# A nanobody against a HesB family protein from Coxiellaceae

Target, a HesB family protein (possibly a single domain of it): MTQAETIIEFTKAAYTHIQSLIKKRTEHSFFRLSIKKTGCSGYMYQPEIVENPKENDVLMKTAIGLSVAIDPKCLHMIKGTVVDYVKKDLGQYQLHFNNPNAIGACGCGESFHLKEE

Starting nanobody, numbered sequentially along the chain: DVQLVESGGGLVQPGGSLRLSCAASGRISSSNAMGWFRQAPGKEREFVVAISSRGTILDAVSLEGRFTISRDNAKNTVYLQINSLRPEDTAVYYCASGRSLYDLLVRPNSPSVYWGQGTLVTVSS

Computed backbone of the complex, before any changes:
């Protein structure tokens, strides 16, 4: 039960926020999550809304209907992540990535390190 | 102690449709992820589509949505609906079961992933 049944999961708050962004673009847009290297051993989440997934992406449709595209090269880094949409210290809302493989920051634009690397 | 049995393969014409079934028995529970792979002659086995116990679906962008997976937890069975069949869809189709969608997609050779024997789909006029 505690091991993720999917590659990534989304809270209702994250779903609602991301779906609103998708609808502002086109109904056929995807939430795409990828990872960018920073420095020697750091990584950064790169969430984006895209109209066209990349050819090698894996398409995921969650049970509640969110359309997601995942870069297969980053699957091992993000497996088990729960994406949330949370209020920060100054009242600003942002996506939050609860990643069991990571040490460090949880928001987009922040660096993190892998526990096993 | 685990068996997956595929059925429904056969000869179909281009543009047609076909529905494959995969019945699971043994320790394969409704909490497992289930998926379909295929292997065309002379090619490596490739991922087609998978579904988690909660209904999350993965599919390959290259297959253009022509492949639809569903599951019936009461019968411990998964189905693959194949539409708009093309000659390049000719392959042996395999059912697989794993602990997660990740295992099916990334670790298909792991001992925690169980495979059926396959069912042949041939698309020709």
């Amino acid at each position: 039960m505690t091991q993720a049944e999917t590659i990534i999961e989304f809270t209702k708050a994250a779903y609602t926020h991301i779906q609103s962004l998708i609808k502002k673009r086109t109904e056929h847009s995807f939430f795409r999550l990828s990872i960018k290297k920073t420095g020697c051993s750091g990584y950064m989440y790169q969430p984006e809304i895209v109209e066209n997934p990349k050819e090698n992406d894996v398409l995921m449709k969650t049970a509640i209907g969110l359309s997601v595209a995942i870069d297969p090269k980053c699957l091992h880094m993000i497996k088990g992540t729960v994406v949330d949409y949370v209020k920060k210290d100054l009242g600003q809302y942002q996506l939050h990535f609860n990643n069991p493989n990571a040490i460090g920051a949880c928001g987009c634009g922040e660096s993190f390190h892998l526990k096993e690397e | 102690d685990v068996q997956l049995v595929e059925s429904g393969g056969g000869l179909v014409q281009p543009g047609g449709s076909l529905r494959l079934s995969c019945a699971a028995s043994g320790r394969i529970s409704s909490s497992n992820a289930m998926g379909w792979f295929r292997q065309a002659p002379g090619k490596e086995r490739e991922f087609v589509v998978a579904i988690s116990s909660r209904g999350t679906i993965l599919d390959a962008v290259s297959l253009e949505g022509r492949f639809t997976i569903s599951r019936d937890n009461a019968k411990n069975t998964v189905y693959l609906q194949i539409n708009s069949l093309r000659p390049e869809d000719t392959a042996v189709y395999y059912c697989a079961s794993g602990r997660s969608l990740y295992d099916l997609l990334v670790r298909p050779n792991s001992p925690s992933v169980y495979w059926g024997q396959g069912t042949l789909v041939t698309v020709s006029s």

All structures, and all judgments of whether binding rose, fell or held, were computed rather than measured.

## 1. Position 57

The first variant carried p.Ile57Val in the binder's CDR2, where Ile57 formed a backbone-to-backbone hydrogen bond with target Lys61. On this prediction, the mutation made binding no different, and the starting design remained the current lead. Valine kept the bond, which probably explains why losing one side-chain carbon mattered so little.

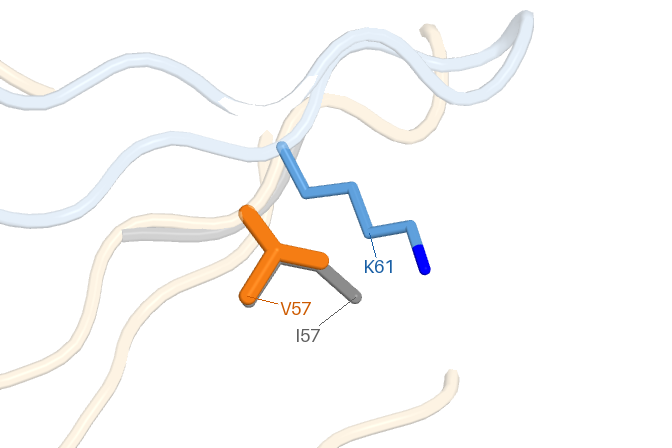
Close-up of p.Ile57Val by target Lys61, with the old side chain gray, the new one orange and target residues blue. Here and below, any dashes link polar atoms that lie close in one sampled model; a bond that most other predictions lack is treated as absent in the text.

## 2. Positions 57 and 100

This variant combined p.Ile57Thr with p.Ser100Asp in CDR3. Ile57 paired with the backbone of target Lys61, and Ser100 rested against target Glu5. With both mutations in place, the binder was predicted to bind far better, and it became the current lead.

Thr57 preserved the backbone bond, Asp100 only grazed target Glu5 and Lys79, and binder Leu101 lost its backbone bond to Glu5. An acid near Lys79 might be favorable, but these contacts did not explain the gain, and neither mutation was tested alone.

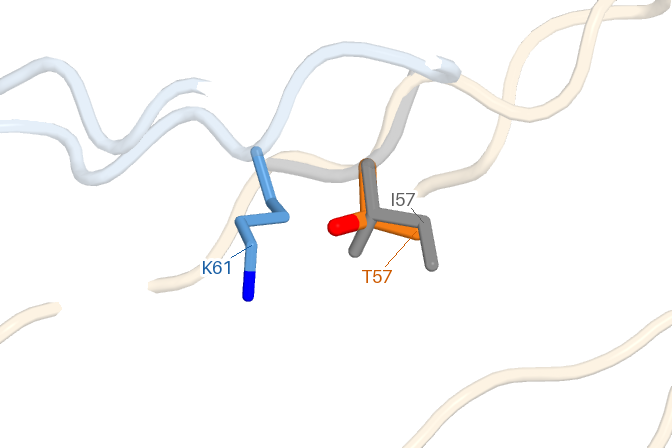
Close-up of p.Ile57Thr with target Lys61.

## 3. Position 105

The mutation p.Leu105Glu replaced a CDR3 leucine that lay against target Val58, in a strand, and Leu75, in a helix. Predicted affinity fell sharply as a result, and the lead was kept. The variant could not be placed reliably on the target. Burying a carboxylate between two hydrophobic residues would strip it of water without offering a partner, a likely reason for the loss.

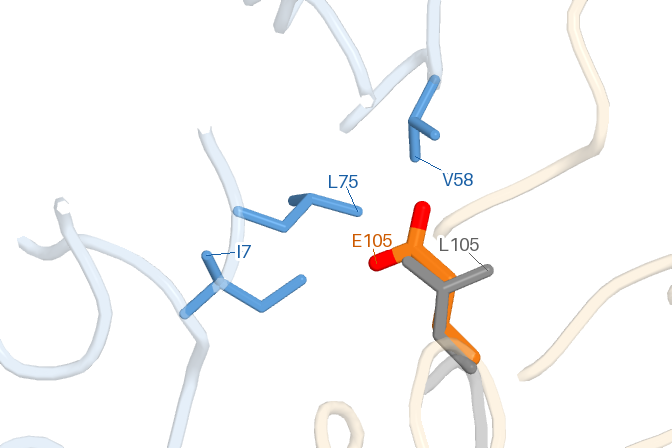
Close-up of p.Leu105Glu, laid onto the lead's pose, with target Ile7, Val58 and Leu75.

## 4. Positions 58 and 105

Next, p.Leu58Asp in CDR2 was paired with p.Leu105Asn. Binder Leu58 nestled against target Ile7, Val58 and Met60, while Leu105 covered Val58 and Leu75. On this prediction, the pair made binding much weaker, and both leucines stayed. No dependable binding arrangement emerged. Both replacements were close to leucine in size but polar, so they probably suited this oily surface poorly, although their effects could not be separated.

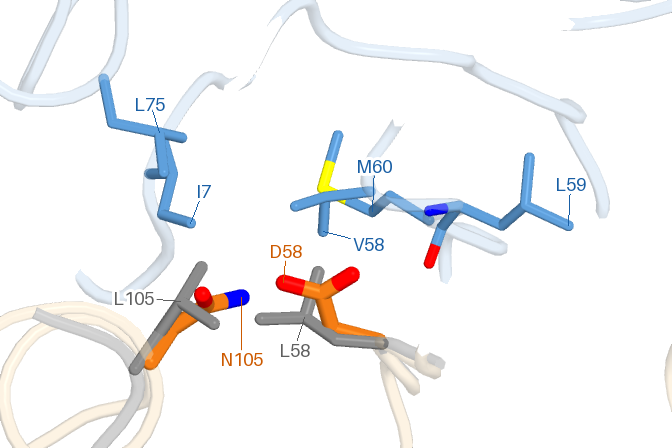
Close-up of p.Leu58Asp and p.Leu105Asn, laid onto the lead's pose, with target Ile7, Val58, Leu59, Met60 and Leu75.

## 5. Position 52

The mutation p.Ser52Thr added a methyl group to a CDR2 serine that only brushed target Glu5 and Thr6. With it in place, the binder was expected to bind about as well, and the lead was unchanged.

Thr52 leaned on Glu5 and hydrogen-bonded to it. Binder Val61 reached target Pro53, and binder Ser62 and Leu101 gained backbone bonds to target Glu55 and Glu5, respectively. These additions brought no clear benefit, perhaps because exposed hydrogen bonds largely replace bonds to water.

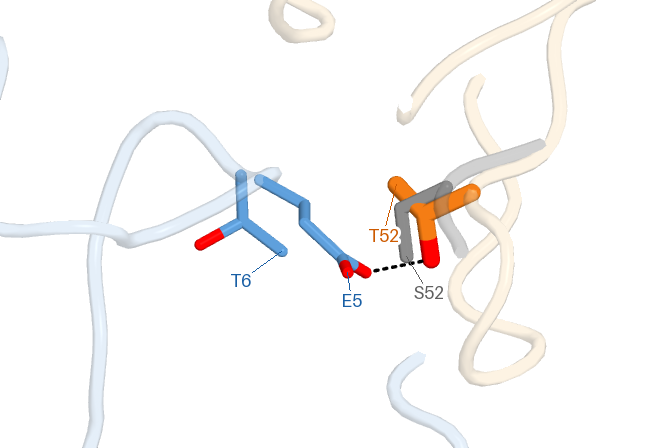
Close-up of p.Ser52Thr with target Glu5 and Thr6.

## 6. Positions 55 and 57

This variant carried p.Gly55Gln and p.Thr57Phe, both in CDR2. Gly55 lay at the margin of target Lys61 and Ala63, and Thr57 held the backbone bond to Lys61. As a result of the two mutations, computed affinity dropped steeply, and neither was retained.

Both new residues kept the old contacts, which left the drop unexplained. The loop may have needed glycine's conformational freedom, or the aromatic ring may have been awkward to accommodate.

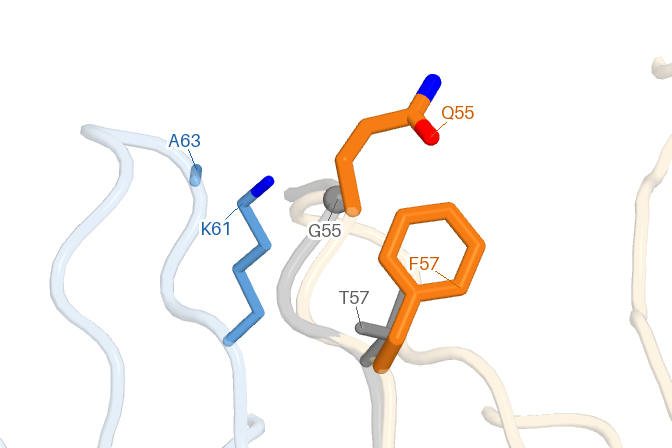
Close-up of p.Gly55Gln and p.Thr57Phe with target Lys61 and Ala63.

## 7. Position 31

In CDR1, p.Ser31Ala removed the hydroxyl from a serine that made only glancing contact with target Glu5. On this prediction, binding was essentially unaltered, and the lead stood. Alanine was just as peripheral, suggesting that the hydroxyl had contributed little.

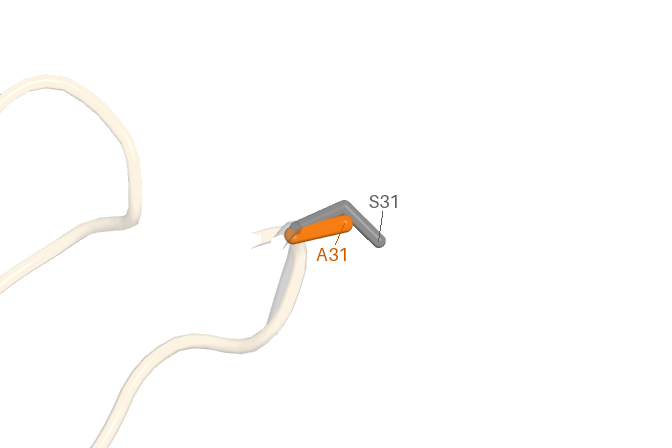
Close-up of p.Ser31Ala, with no target residue near enough to be drawn.

## 8. Positions 54 and 102

Here p.Arg54Lys in CDR2 accompanied p.Tyr102Lys in CDR3. Arg54 lay against target Glu5 and formed salt bridges with Glu5 and Glu9, while Tyr102 rested on target Leu75, His76 and Lys79. With both lysines in place, the binder was predicted to bind far worse, and the variant was set aside.

Its position on the target was uncertain. Lysine preserved the charge at 54, whereas at 102 it removed a ring and could bring a positive charge close to Lys79. The latter seemed more disruptive, but this variant could not establish that.

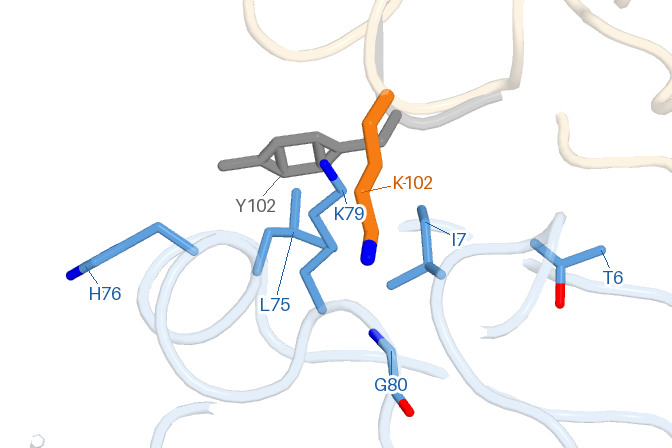
Close-up of p.Tyr102Lys, laid onto the lead's pose, with target residues including Ile7, Leu75, His76 and Lys79.

## 9. Position 52

The mutation p.Ser52Asn put an amide in place of the CDR2 serine at the fringe of target Glu5 and Thr6. Predicted affinity held, and the lead kept its serine. Asparagine touched the same residues just as lightly. Together with the threonine variant, this suggested a position tolerant of small polar side chains.

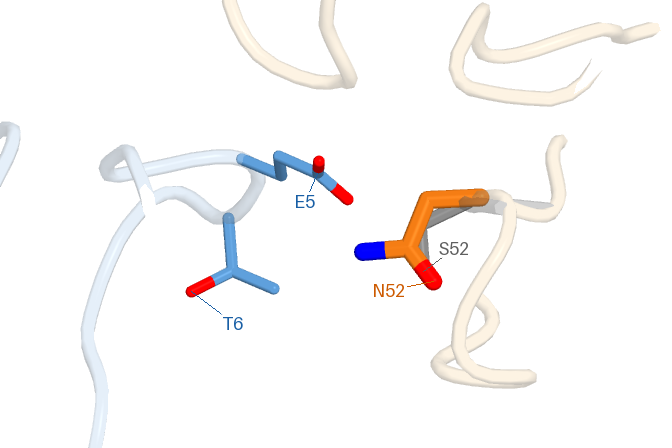
Close-up of p.Ser52Asn with target Glu5 and Thr6.

## 10. Position 102

The single mutation p.Tyr102Leu replaced the CDR3 ring that lay across target Leu75, His76 and Lys79. On this prediction, it made binding much weaker, so tyrosine was retained.

Leu102 contacted Ile7 and Lys79 but no longer the helix residues Leu75 and His76. Binder Arg54 also lost its salt bridge to target Glu5, while binder Val61 gained contact with target Pro53. Hydrophobicity alone appeared insufficient at 102, where tyrosine's broad, flat side chain probably spanned the site better.

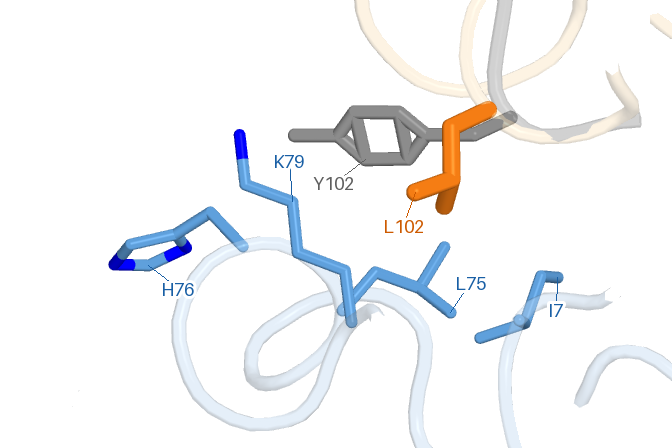
Close-up of p.Tyr102Leu with target Ile7, Leu75, His76 and Lys79.

## 11. Position 58

The mutation p.Leu58Pro altered the CDR2 leucine seated against target Ile7, Val58 and Met60. With proline in place, the binder was expected to bind far worse, and the lead was unaffected. Modelling gave no trustworthy complex. Proline has less reach than leucine and constrains the backbone, so it may have both left the patch uncovered and disturbed the backbone bonds made by binder residues 57 and 59.

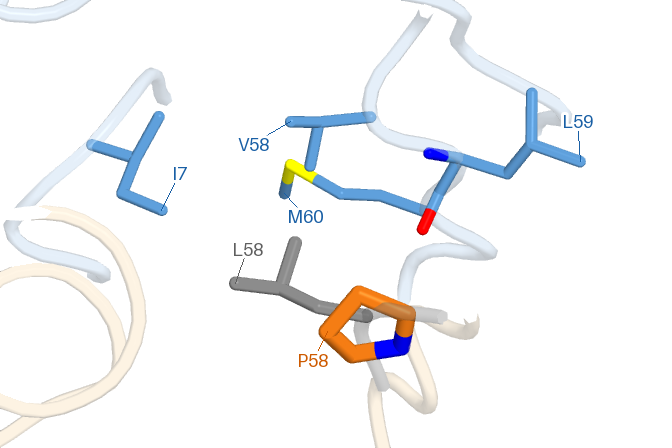
Close-up of p.Leu58Pro, laid onto the lead's pose, with target Ile7, Val58, Leu59 and Met60.

## 12. Position 58

The mutation p.Leu58Tyr offered an aromatic ring in place of the same leucine, on target Ile7, Val58 and Met60. Computed affinity decreased greatly as a result, and Leu58 stayed. This variant also lacked a well-defined placement. Tyrosine was probably too bulky, and the substitutions tried here together suggested that the site required leucine's shape as well as its hydrophobicity.

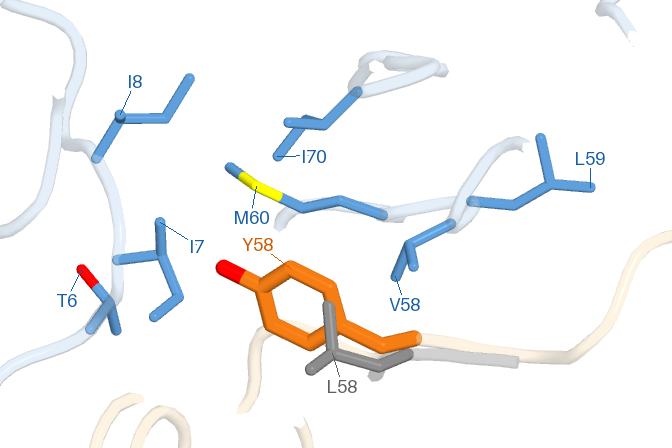
Close-up of p.Leu58Tyr, laid onto the lead's pose, with target residues including Ile7, Val58, Met60 and Ile70.

## 13. Position 59

In CDR2, p.Asp59Tyr replaced an aspartate whose backbone hydrogen-bonded to that of target Leu59. On this prediction, the mutation made binding stronger, and the variant became the current lead, now also carrying Thr57 and Asp100.

Tyr59 kept the bond and laid its side chain against target Leu59. Binder Thr56 gained a hydrogen bond to the backbone of target Ala63, and binder Tyr102 extended its contacts to target Ile7. The ring probably helped by covering a hydrophobic side chain that aspartate had left unused.

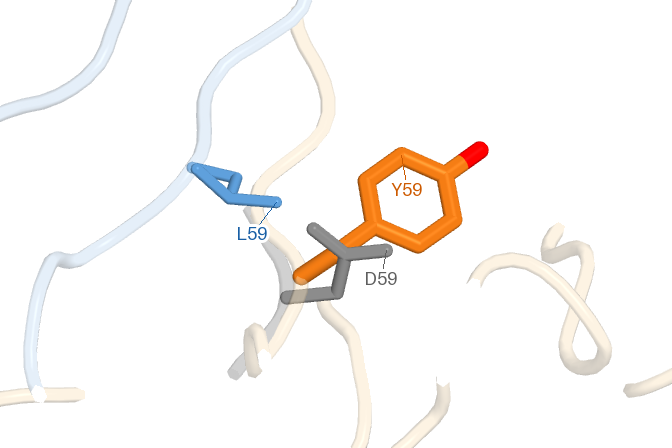
Close-up of p.Asp59Tyr with target Leu59.

## 14. Positions 52 and 102

This variant joined p.Ser52Asn to p.Tyr102Thr. Ser52 skimmed target Thr6, and Tyr102 spanned target Ile7, Leu75, His76 and Lys79. With both mutations in place, the binder was predicted to bind far worse, and the lead was kept.

Asn52 bonded to the backbone of target Glu5, while Thr102 retained only Leu75 and His76. Binder Thr56 lost its hold on target Thr6, Thr62 and Ala63. In the framework, Phe47 gained contact with target Val58, and Val61 with target Pro53 and the Asp57 backbone. Since Asn52 alone had been neutral in the previous lead, losing the ring was the likelier cause.

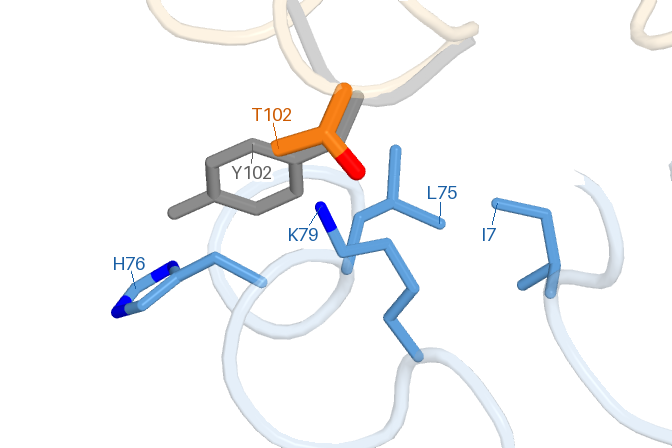
Close-up of p.Tyr102Thr, with the old binder laid onto the new pose, beside target Ile7, Leu75, His76 and Lys79.

## 15. Position 54

The mutation p.Arg54Gly removed a CDR2 side chain that, in the current lead's model, no longer formed salt bridges and merely grazed target Ala63. Predicted affinity held roughly steady, and the lead was retained. Gly54 made faint contact with target Glu5 and Ala63. Arginine thus appeared dispensable in this background, despite its earlier charge pairing.

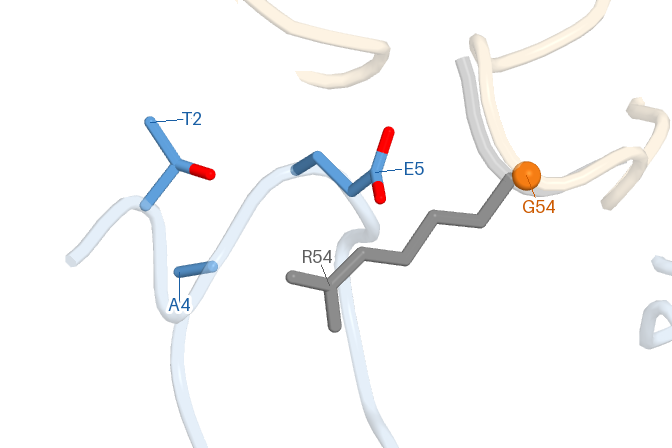
Close-up of p.Arg54Gly with target Thr2, Ala4 and Glu5.

## The resulting design

The best design overall carried p.Ile57Thr, p.Asp59Tyr and p.Ser100Asp. It was predicted to bind far better than the starting nanobody, with moderate confidence in the modelled interface.

Final sequence: DVQLVESGGGLVQPGGSLRLSCAASGRISSSNAMGWFRQAPGKEREFVVAISSRGTTLYAVSLEGRFTISRDNAKNTVYLQINSLRPEDTAVYYCASGRDLYDLLVRPNSPSVYWGQGTLVTVSS

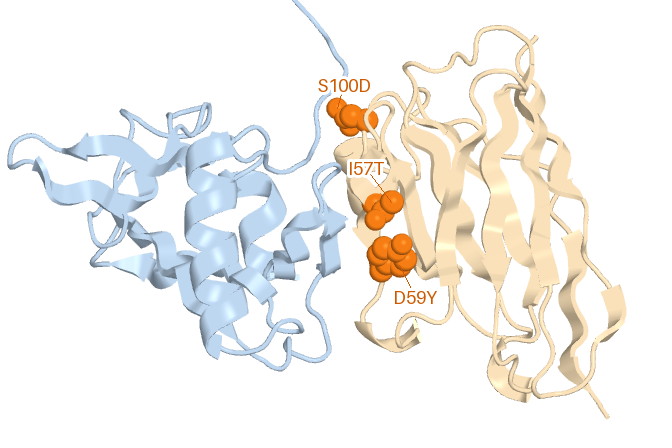
The whole final complex, with the target pale blue, the binder pale orange and side chains that differ from the start as orange spheres.

## What the predictions favored

The predictions favored a CDR2 that paired backbone to backbone with the target strand, through binder residues 57 and 59, together with well-fitted nonpolar side chains. These were leucine at 58 against target Ile7 and Met60, tyrosine at 59 over target Leu59, and leucine at 105 against target Val58 and Leu75. Tyrosine at 102 bridged target Ile7, Leu75, His76 and Lys79. Binder Thr56, Val61, Leu101 and Val106 added contacts but were never varied.

Thr57 and Asp100 were favored as a pair, while binder positions 31, 52 and 54 tolerated the single changes tried. The changes to avoid, on these predictions, were a charge at 105, proline or a bulky ring at 58, polar residues at both 58 and 105, loss of the ring at 102, and Gln55 combined with Phe57.